Biochemist: Which surface of the target does the binder cover? The target is a bacterial SMc04008-like domain-containing protein, and the binder is a nanobody, numbered sequentially along its chain.

Target: MTDTRTELEAAVFRRLVQHLRDRPEVQNIDLMNLAGFCRNCLSNWYADAAAEKGEPIDKEAARELVYGMPYAEWKARHQTEATPEQQAAFAAKQAAAHKA

Starting nanobody: QVQLVESGGGLVQAGDSLRLSCAASGRTSSISAMAWFRQAPGKEREFVAAILELVDLTYYADSVRGRFTISKDNAKNTVNLRMNSLKSEDTAIYYCAADVGGLYVNLPNEGEYNYWGQGTQVTVSS

In silico complex, binder last:
Amino acid sequence: MTDTRTELEAAVFRRLVQHLRDRPEVQNIDLMNLAGFCRNCLSNWYADAAAEKGEPIDKEAARELVYGMPYAEWKARHQTEATPEQQAAFAAKQAAAHKA
Amino acid sequence: QVQLVESGGGLVQAGDSLRLSCAASGRTSSISAMAWFRQAPGKEREFVAAILELVDLTYYADSVRGRFTISKDNAKNTVNLRMNSLKSEDTAIYYCAADVGGLYVNLPNEGEYNYWGQGTQVTVSS
Repeated sequence: MTDTRTELEAAVFRRLVQHLRDRPEVQNIDLMNLAGFCRNCLSNWYADAAAEKGEPIDKEAARELVYGMPYAEWKARHQTEATPEQQAAFAAKQAAAHKA
Repeated sequence: QVQLVESGGGLVQAGDSLRLSCAASGRTSSISAMAWFRQAPGKEREFVAAILELVDLTYYADSVRGRFTISKDNAKNTVNLRMNSLKSEDTAIYYCAADVGGLYVNLPNEGEYNYWGQGTQVTVSS
């Protein structure tokens, strides 16, 4: 019974990851500016969960699970230099997060 | 839960280059930013450079921009600081720092960083 919910959640995660892989033009900084998370957040959360279960995995292995290739390869193929506009939007998010 | 160990410090002459390394161990998957700070004798600790992991951006203090390069070797969980065209003003203890769990980090603010190394001495003689 509890295993079924876990399987459904895993299926949704796999679908989410594939959806992101199908949209490689969307930069991680775009995702951060829009939704406050990115592909690297997903891989970090996966690695954190693995460590909490006592089964730590390599950070690059977690990235490969999300990107479907080595992270260095994905960057070479798809990552663009952040534009001044992207950086300004991100800096505004940083400033807002640290205001008292 | 994160340990940082700096290496590569030493005595060099003005104009020389030096490469510092910071090895991270423990729960490194949670690291969101890594930075270098430095403290000269009698001065406050100051920001040098940082790398923001989630979006792969680098930042530099004005005093080192163009001379220093921060980079990360993700396979080794190591952050490097290549320091070129060293000046006597660069003499300091260099500290590696890491922020864990932050989505947005005020990179120059040392209060943002949860974990710190012991430091490595860089001395630049003129």

Structural biologist: A mostly helical one. CDR1 meets target N44 and D48. CDR2 lies across target I29, M32, C41 and F90, with its acidic side chains reaching target K59, R63 and K75. CDR3 follows the target helix from F90 to H98. All the structures and binding outcomes here are computational estimates, and none has been measured.

Biochemist: Each step mutates the baseline, the best design so far. Does S29E with L57Y reduce binding?

Structural biologist: Yes, the predicted loss is large. Binder S29 hydrogen-bonds to target N44 and D48, and binder L57 rests on target Q87. The variant has no reliable pose, so its contacts are unknown. A glutamate near target D48 could be repelled, but either mutation might be responsible.

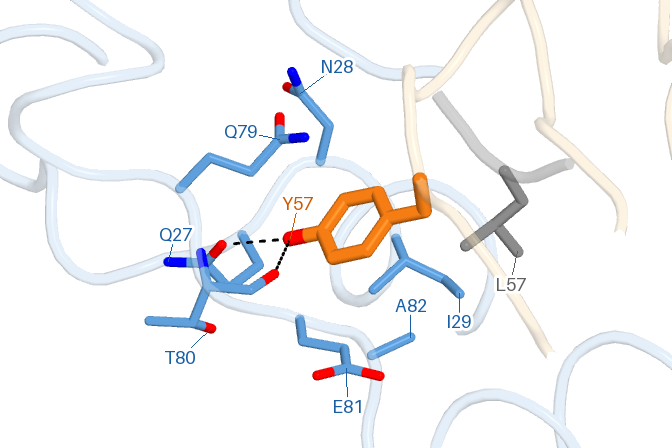
L57Y near target N28, I29 and Q79, with the old side chain gray, the new one orange and target residues blue. Here and below, any dashes link polar atoms that lie close in one sampled model; the text counts only contacts that most of the models share.

Biochemist: What's the verdict on N106S, in CDR3?

Structural biologist: Neutral, with predicted binding about the same. The serine still touches target H98, though the backbone hydrogen bond to it goes. That bond seems dispensable, and the baseline stays.

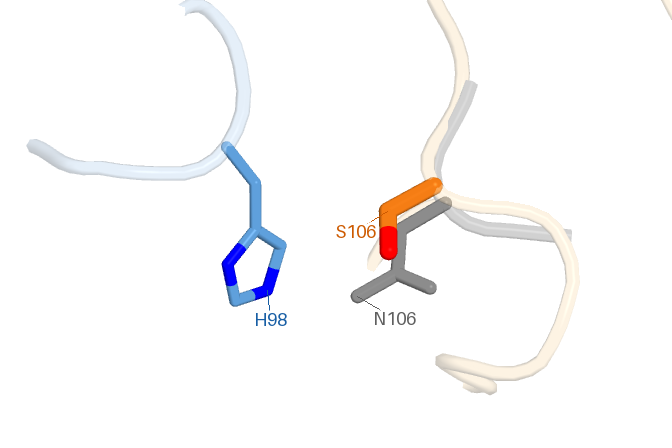
N106S beside target H98.

Biochemist: If S29R were the only difference from the baseline, would binding remain the same?

Structural biologist: No, it is predicted to fall sharply. Again no trustworthy pose emerges. Arginine could in principle pair with target D48, so charge alone is a poor guide. With both long replacements faring badly, I infer that this spot suits a small hydrogen-bonding side chain.

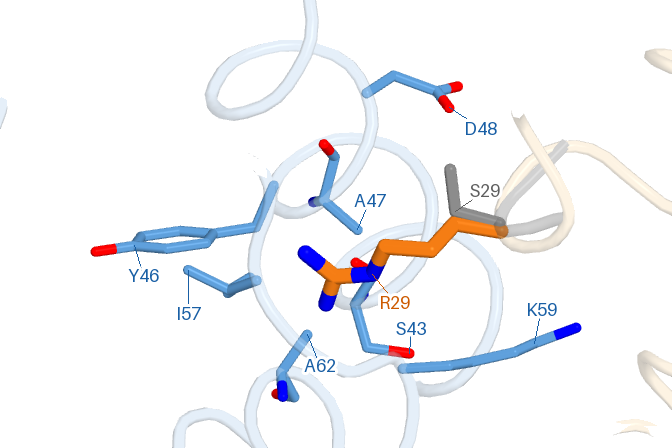
S29R laid onto the earlier design's pose, near target A47, D48 and K59.

Biochemist: Does L52N, in CDR2, compromise binding?

Structural biologist: No, it's a predicted improvement. The leucine lies against target F90, whereas the asparagine only grazes it, and binder E53 loses its salt bridge to target R63. Those contacts don't explain the gain. L52N joins the baseline.

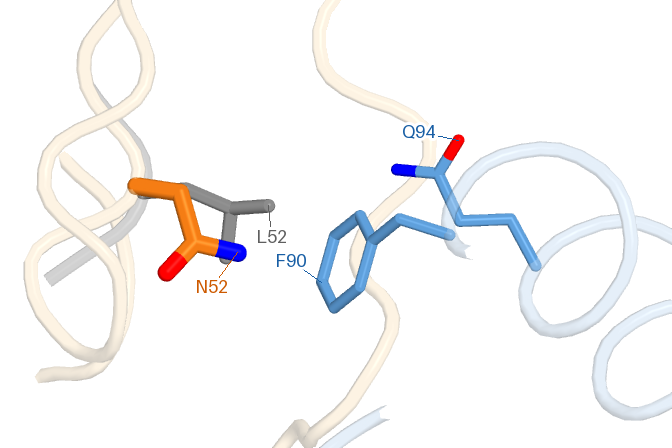
L52N near target F90 and Q94.

Biochemist: Does E53Y with N106H reduce binding?

Structural biologist: Yes, in the prediction it does. Binder E53 has a salt bridge to target K59 and a backbone hydrogen bond to target N40, and tyrosine hardly reaches either. Binder H106 gains packing and a backbone hydrogen bond at target Q94, and binder L54 picks up target M32. I suspect the lost charge pair, though this step can't separate the mutations.

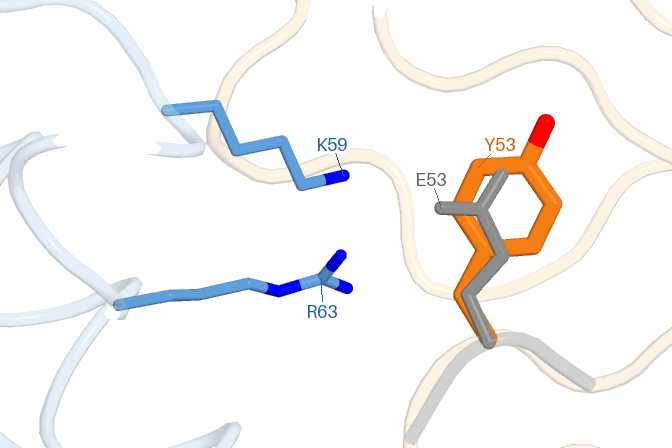
E53Y near target K59 and R63.

Biochemist: What's the verdict on E112Q?

Structural biologist: Neutral, as computed binding is essentially unchanged. The glutamine keeps the hydrogen bond to target H98 and also packs against it. This CDR3 contact apparently needs no negative charge. The baseline keeps E112.

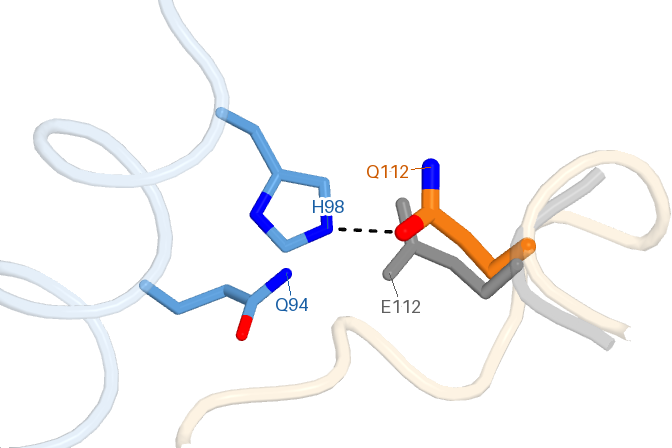
E112Q near target Q94 and H98.

Biochemist: If L57F and Y104W were the only differences, would binding remain the same?

Structural biologist: No, it is expected to decrease. Binder L57 now touches target I29, Q87 and F90, but phenylalanine keeps only Q87. Tryptophan retains most of the tyrosine's packing, including target M32 and F90, while losing target A97 and the hydrogen bond to the target M32 backbone. Either loss could matter, and binder L54 reaching target M32 doesn't make up for them.

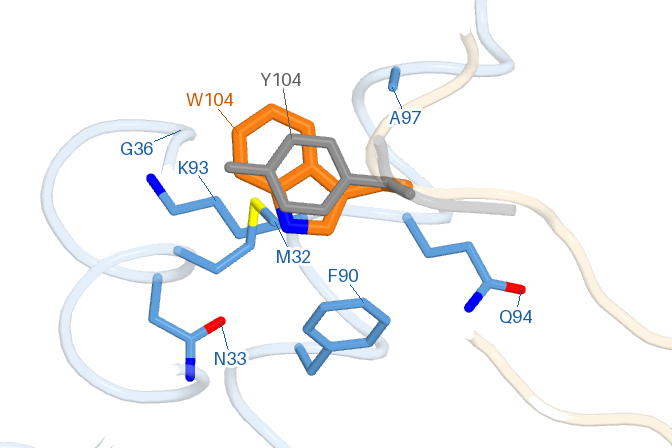
Y104W among target M32, G36, F90, K93, Q94 and A97.

Biochemist: Does Y104F with N106G compromise binding?

Structural biologist: No, the pair improves predicted binding and enters the baseline. Phenylalanine packs against target M32, G36, F90, K93 and Q94, giving up A97 and the hydroxyl's hydrogen bond. Glycine, like the asparagine, only brushes target Q94, but neighbouring binder L107 now settles against that residue. Glycine may let the loop adjust, though neither mutation can claim the credit alone.

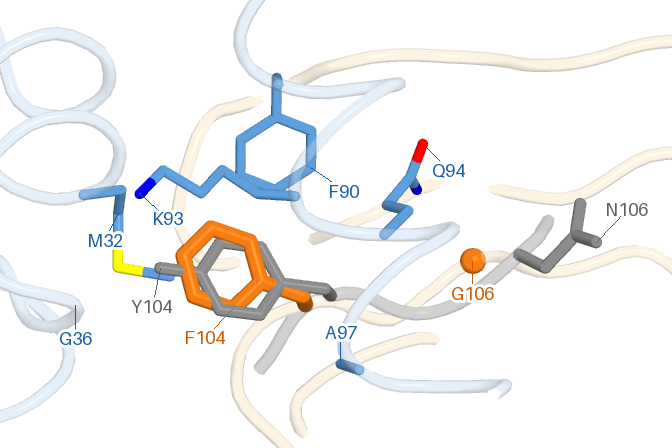
Y104F and N106G, with target M32, F90, K93 and Q94.

Biochemist: Does F104W reduce binding?

Structural biologist: No, modelled binding holds, and F104 stays. Tryptophan keeps the same packing, adds target A97 and makes a backbone hydrogen bond to target H98, for no clear benefit. The patch seems to accept different aromatic rings. That casts suspicion on L57F in the earlier pair, although the baseline has since changed.

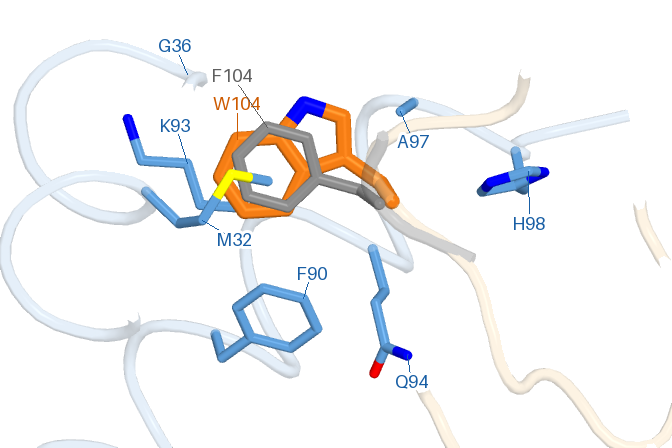
F104W among target M32, F90, K93, Q94, A97 and H98.

Biochemist: What's the verdict on E53Y by itself?

Structural biologist: Unfavourable, with weaker predicted binding. The salt bridge to target K59 gives way to glancing contacts with target N40, K59 and R63. Binder S29 and I31 also lose their backbone hydrogen bonds to target N44 and K59, respectively. The glutamate probably both complements this basic patch and helps seat CDR1.

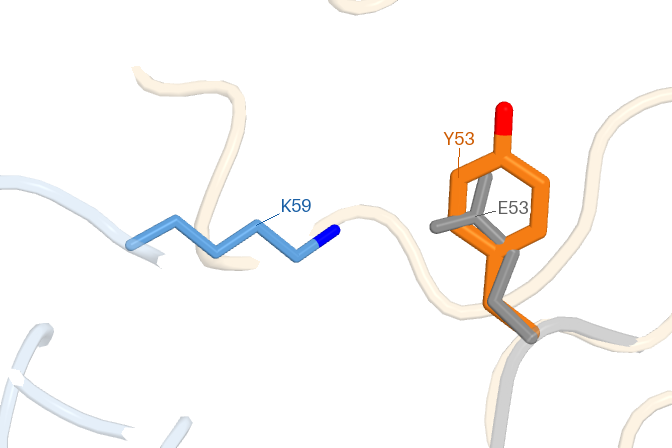
E53Y beside target K59.

Biochemist: If D56N and L57F were the only differences, would binding remain the same?

Structural biologist: No, a large decrease is predicted, with no dependable pose. In the baseline, binder D56 forms a salt bridge with target K75 and a hydrogen bond with target Q79, while binder L57 packs against target I29, Q87 and F90. Asparagine removes the charge and phenylalanine adds bulk, but I can't apportion the damage.

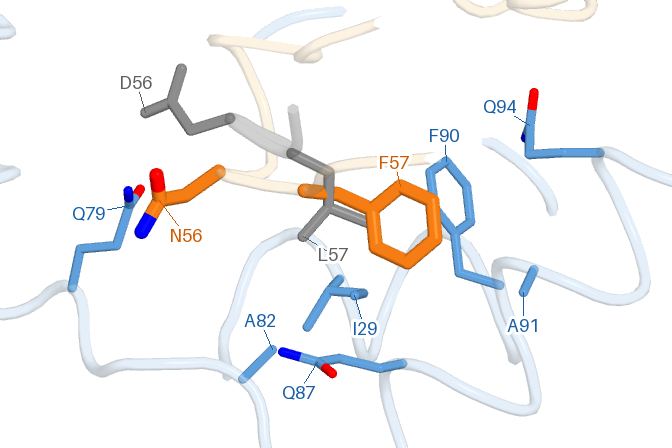
L57F and D56N, with target I29, Q79, Q87 and F90.

Biochemist: Does T28I with D99N compromise binding?

Structural biologist: No, it's computed to be an improvement, and both are carried forward. Binder position 28 keeps its backbone hydrogen bond to target K59, and binder position 99 has no lasting target contact before or after. Framework N74 gains packing on target E60, while binder E112 loses its bond to target H98. The effect may be indirect, as the contacts offer no clear explanation.

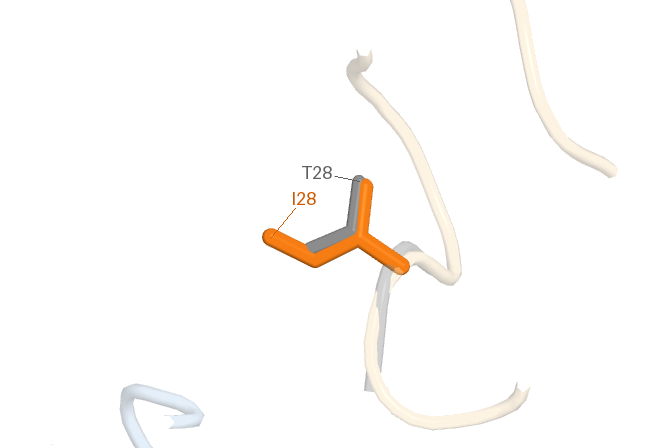
T28I, with no target residue close enough to be drawn.

Biochemist: Does I28V with Y59D reduce binding?

Structural biologist: Yes, predicted binding drops. Valine preserves the backbone bond to target K59, but aspartate loses the hydrogen bond from binder Y59 to target Q94, perhaps being too short. Packing on target A47, E60 and F90 also slips elsewhere, although binder E112 regains target H98. Y59D is the more obvious suspect, but it isn't isolated.

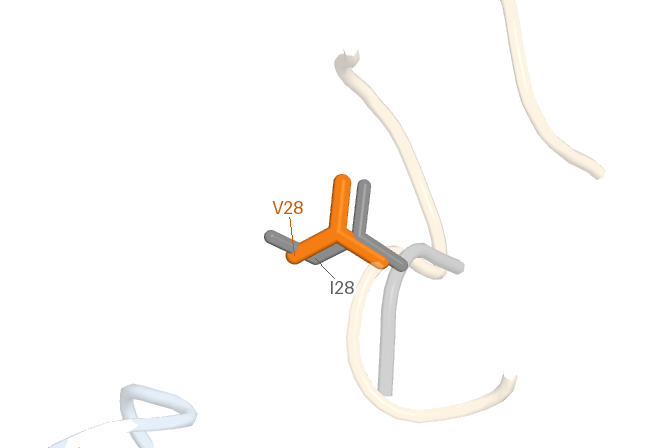
I28V, with no target residue near enough to be shown.

Biochemist: What's the verdict on L54N?

Structural biologist: Strongly unfavourable, with much weaker predicted binding. Binder L54 packs against target N40 and C41. Asparagine keeps the backbone hydrogen bond to target N40, but trades that packing for a contact with target C38 and a hydrogen bond to target N44. A new polar bond seems a poor substitute for leucine's nonpolar fit.

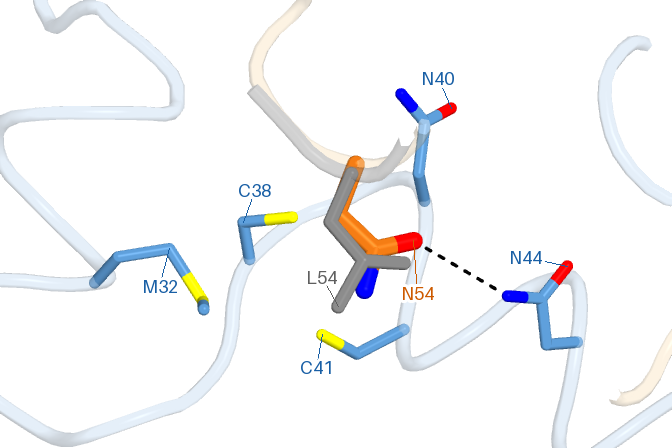
L54N among target M32, C38, N40, C41 and N44.

Biochemist: If R27L and F104R were the only differences, would binding remain the same?

Structural biologist: No, it would be expected to fall steeply. Leucine loses the contact binder R27 makes with target A51. Arginine at 104 touches only target K93, a like charge, abandoning target M32, G36, F90 and Q94. Several CDR2 contacts go too. Losing the aromatic ring is the likelier cause, though R27L may contribute.

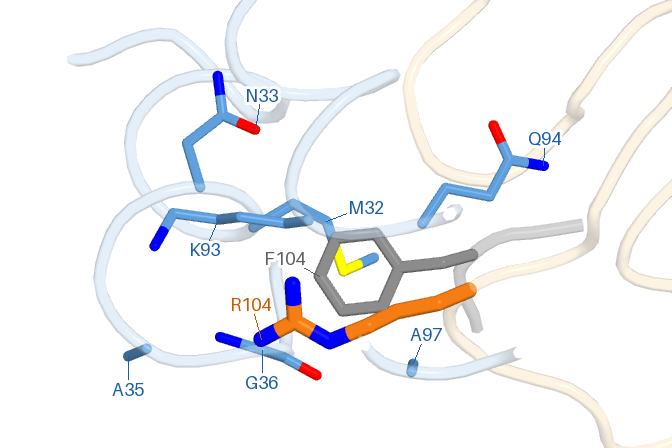
F104R near target M32, G36, K93 and Q94.

Biochemist: Does I31T with L54N compromise binding?

Structural biologist: Yes, the prediction is weaker than the baseline. Threonine adds a hydrogen bond to target K59, while asparagine again bonds to target N44 and loses the packing on target N40 and C41. Binder I28 and S29 lose backbone bonds as binder E53 gains some. The drop is smaller than with L54N alone, so I31T may soften it.

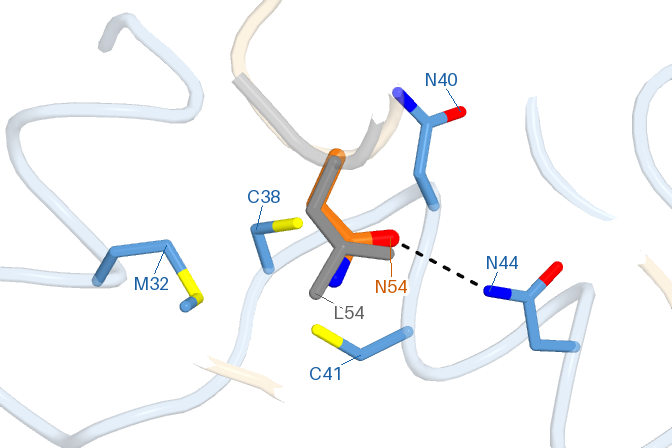
L54N with target C38, N40, C41 and N44.

Biochemist: Does S30R with I31V reduce binding?

Structural biologist: No, predicted binding holds, and the baseline stands. Arginine replaces the serine's hydrogen bond to target D48 with packing, and valine keeps the backbone bond to target K59. Binder E53 gains a salt bridge to target R63, while binder S29 loses its bond to target N44. Binder position 30 appears more forgiving of arginine than position 29.

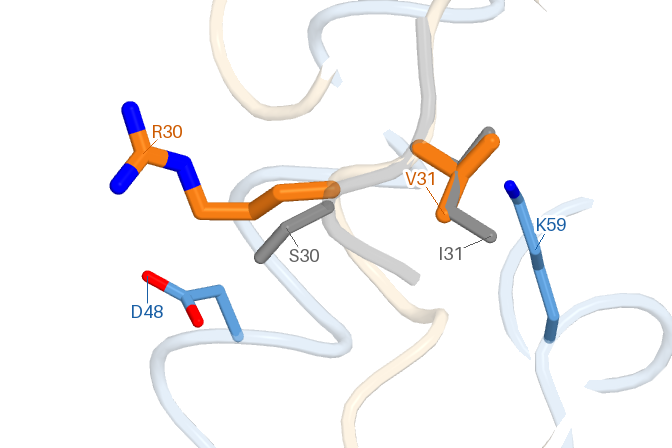
I31V and S30R, with target D48 and K59.

Biochemist: What's the verdict on L54F with L107F?

Structural biologist: Unfavourable, and the computed loss is large. Binder F54 keeps the leucine's contacts and adds target M32 and C38, while binder F107 still packs on target Q94 and H98. However, binder S29 loses target A47, binder I31 its bond to target K59, and binder N109 its bond to target H98, which binder E112 picks up. Either ring may push the binder out of position despite touching as much or more.

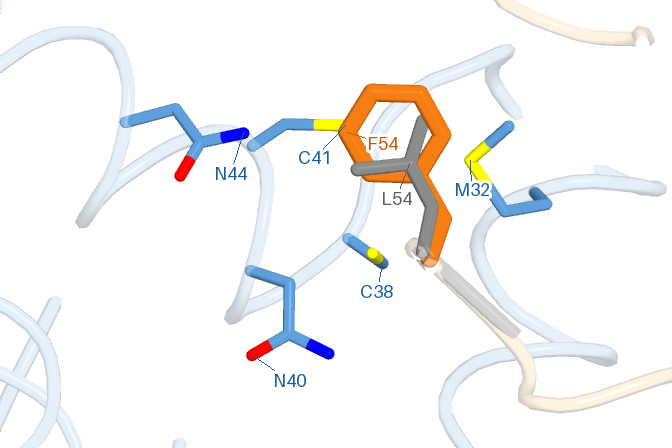
L54F among target M32, C38, N40, C41 and N44.

Biochemist: Which design is best overall?

Structural biologist: The one carrying T28I, L52N, D99N, Y104F and N106G. It is predicted to bind far better than the starting nanobody, with a confidently modelled interface.

Final nanobody: QVQLVESGGGLVQAGDSLRLSCAASGRISSISAMAWFRQAPGKEREFVAAINELVDLTYYADSVRGRFTISKDNAKNTVNLRMNSLKSEDTAIYYCAANVGGLFVGLPNEGEYNYWGQGTQVTVSS

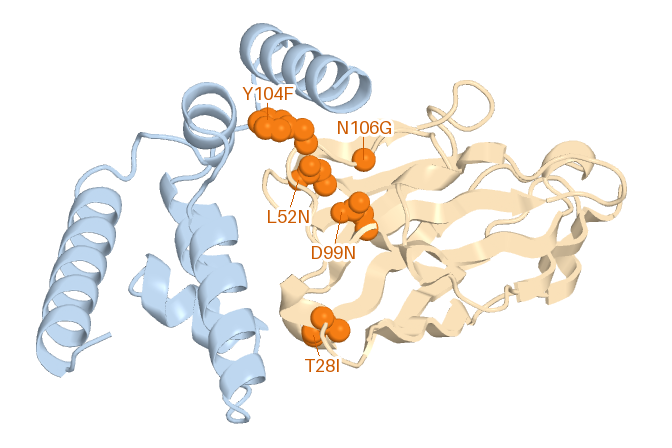
The whole final complex, with the target pale blue, the binder pale orange and side chains that differ from the start as orange spheres.

Biochemist: So what does this target want from a binder?

Structural biologist: The predictions favour leucine at binder position 54, against target N40 and C41, and an aromatic ring at binder 104, against target M32 and F90, where phenylalanine and tryptophan do about equally well. Binder V55 and L57 complete the nonpolar contact around target I29 and F90, though V55 is never varied and L57 changes only in pairs.

Around that core, they favour a small serine at binder 29, facing target N44 and D48, and an acid at binder 53, facing target K59. Binder D56 at target K75 and binder Y59 at target Q94 also look worth keeping, on evidence from paired mutations. Asparagine does better than leucine at binder 52, and the pairs T28I with D99N and Y104F with N106G help, for reasons the contacts leave open. Binder positions 30, 31, 106 and 112 have some latitude.

The predictions argue against long charged side chains at binder 29, tyrosine at 53 and asparagine at 54. Less certainly, they disfavour aromatic rings at binder 54 or 57 and arginine at 104. Here they favour keeping the nonpolar fit and the charge pairing with target K59 over simply adding contacts.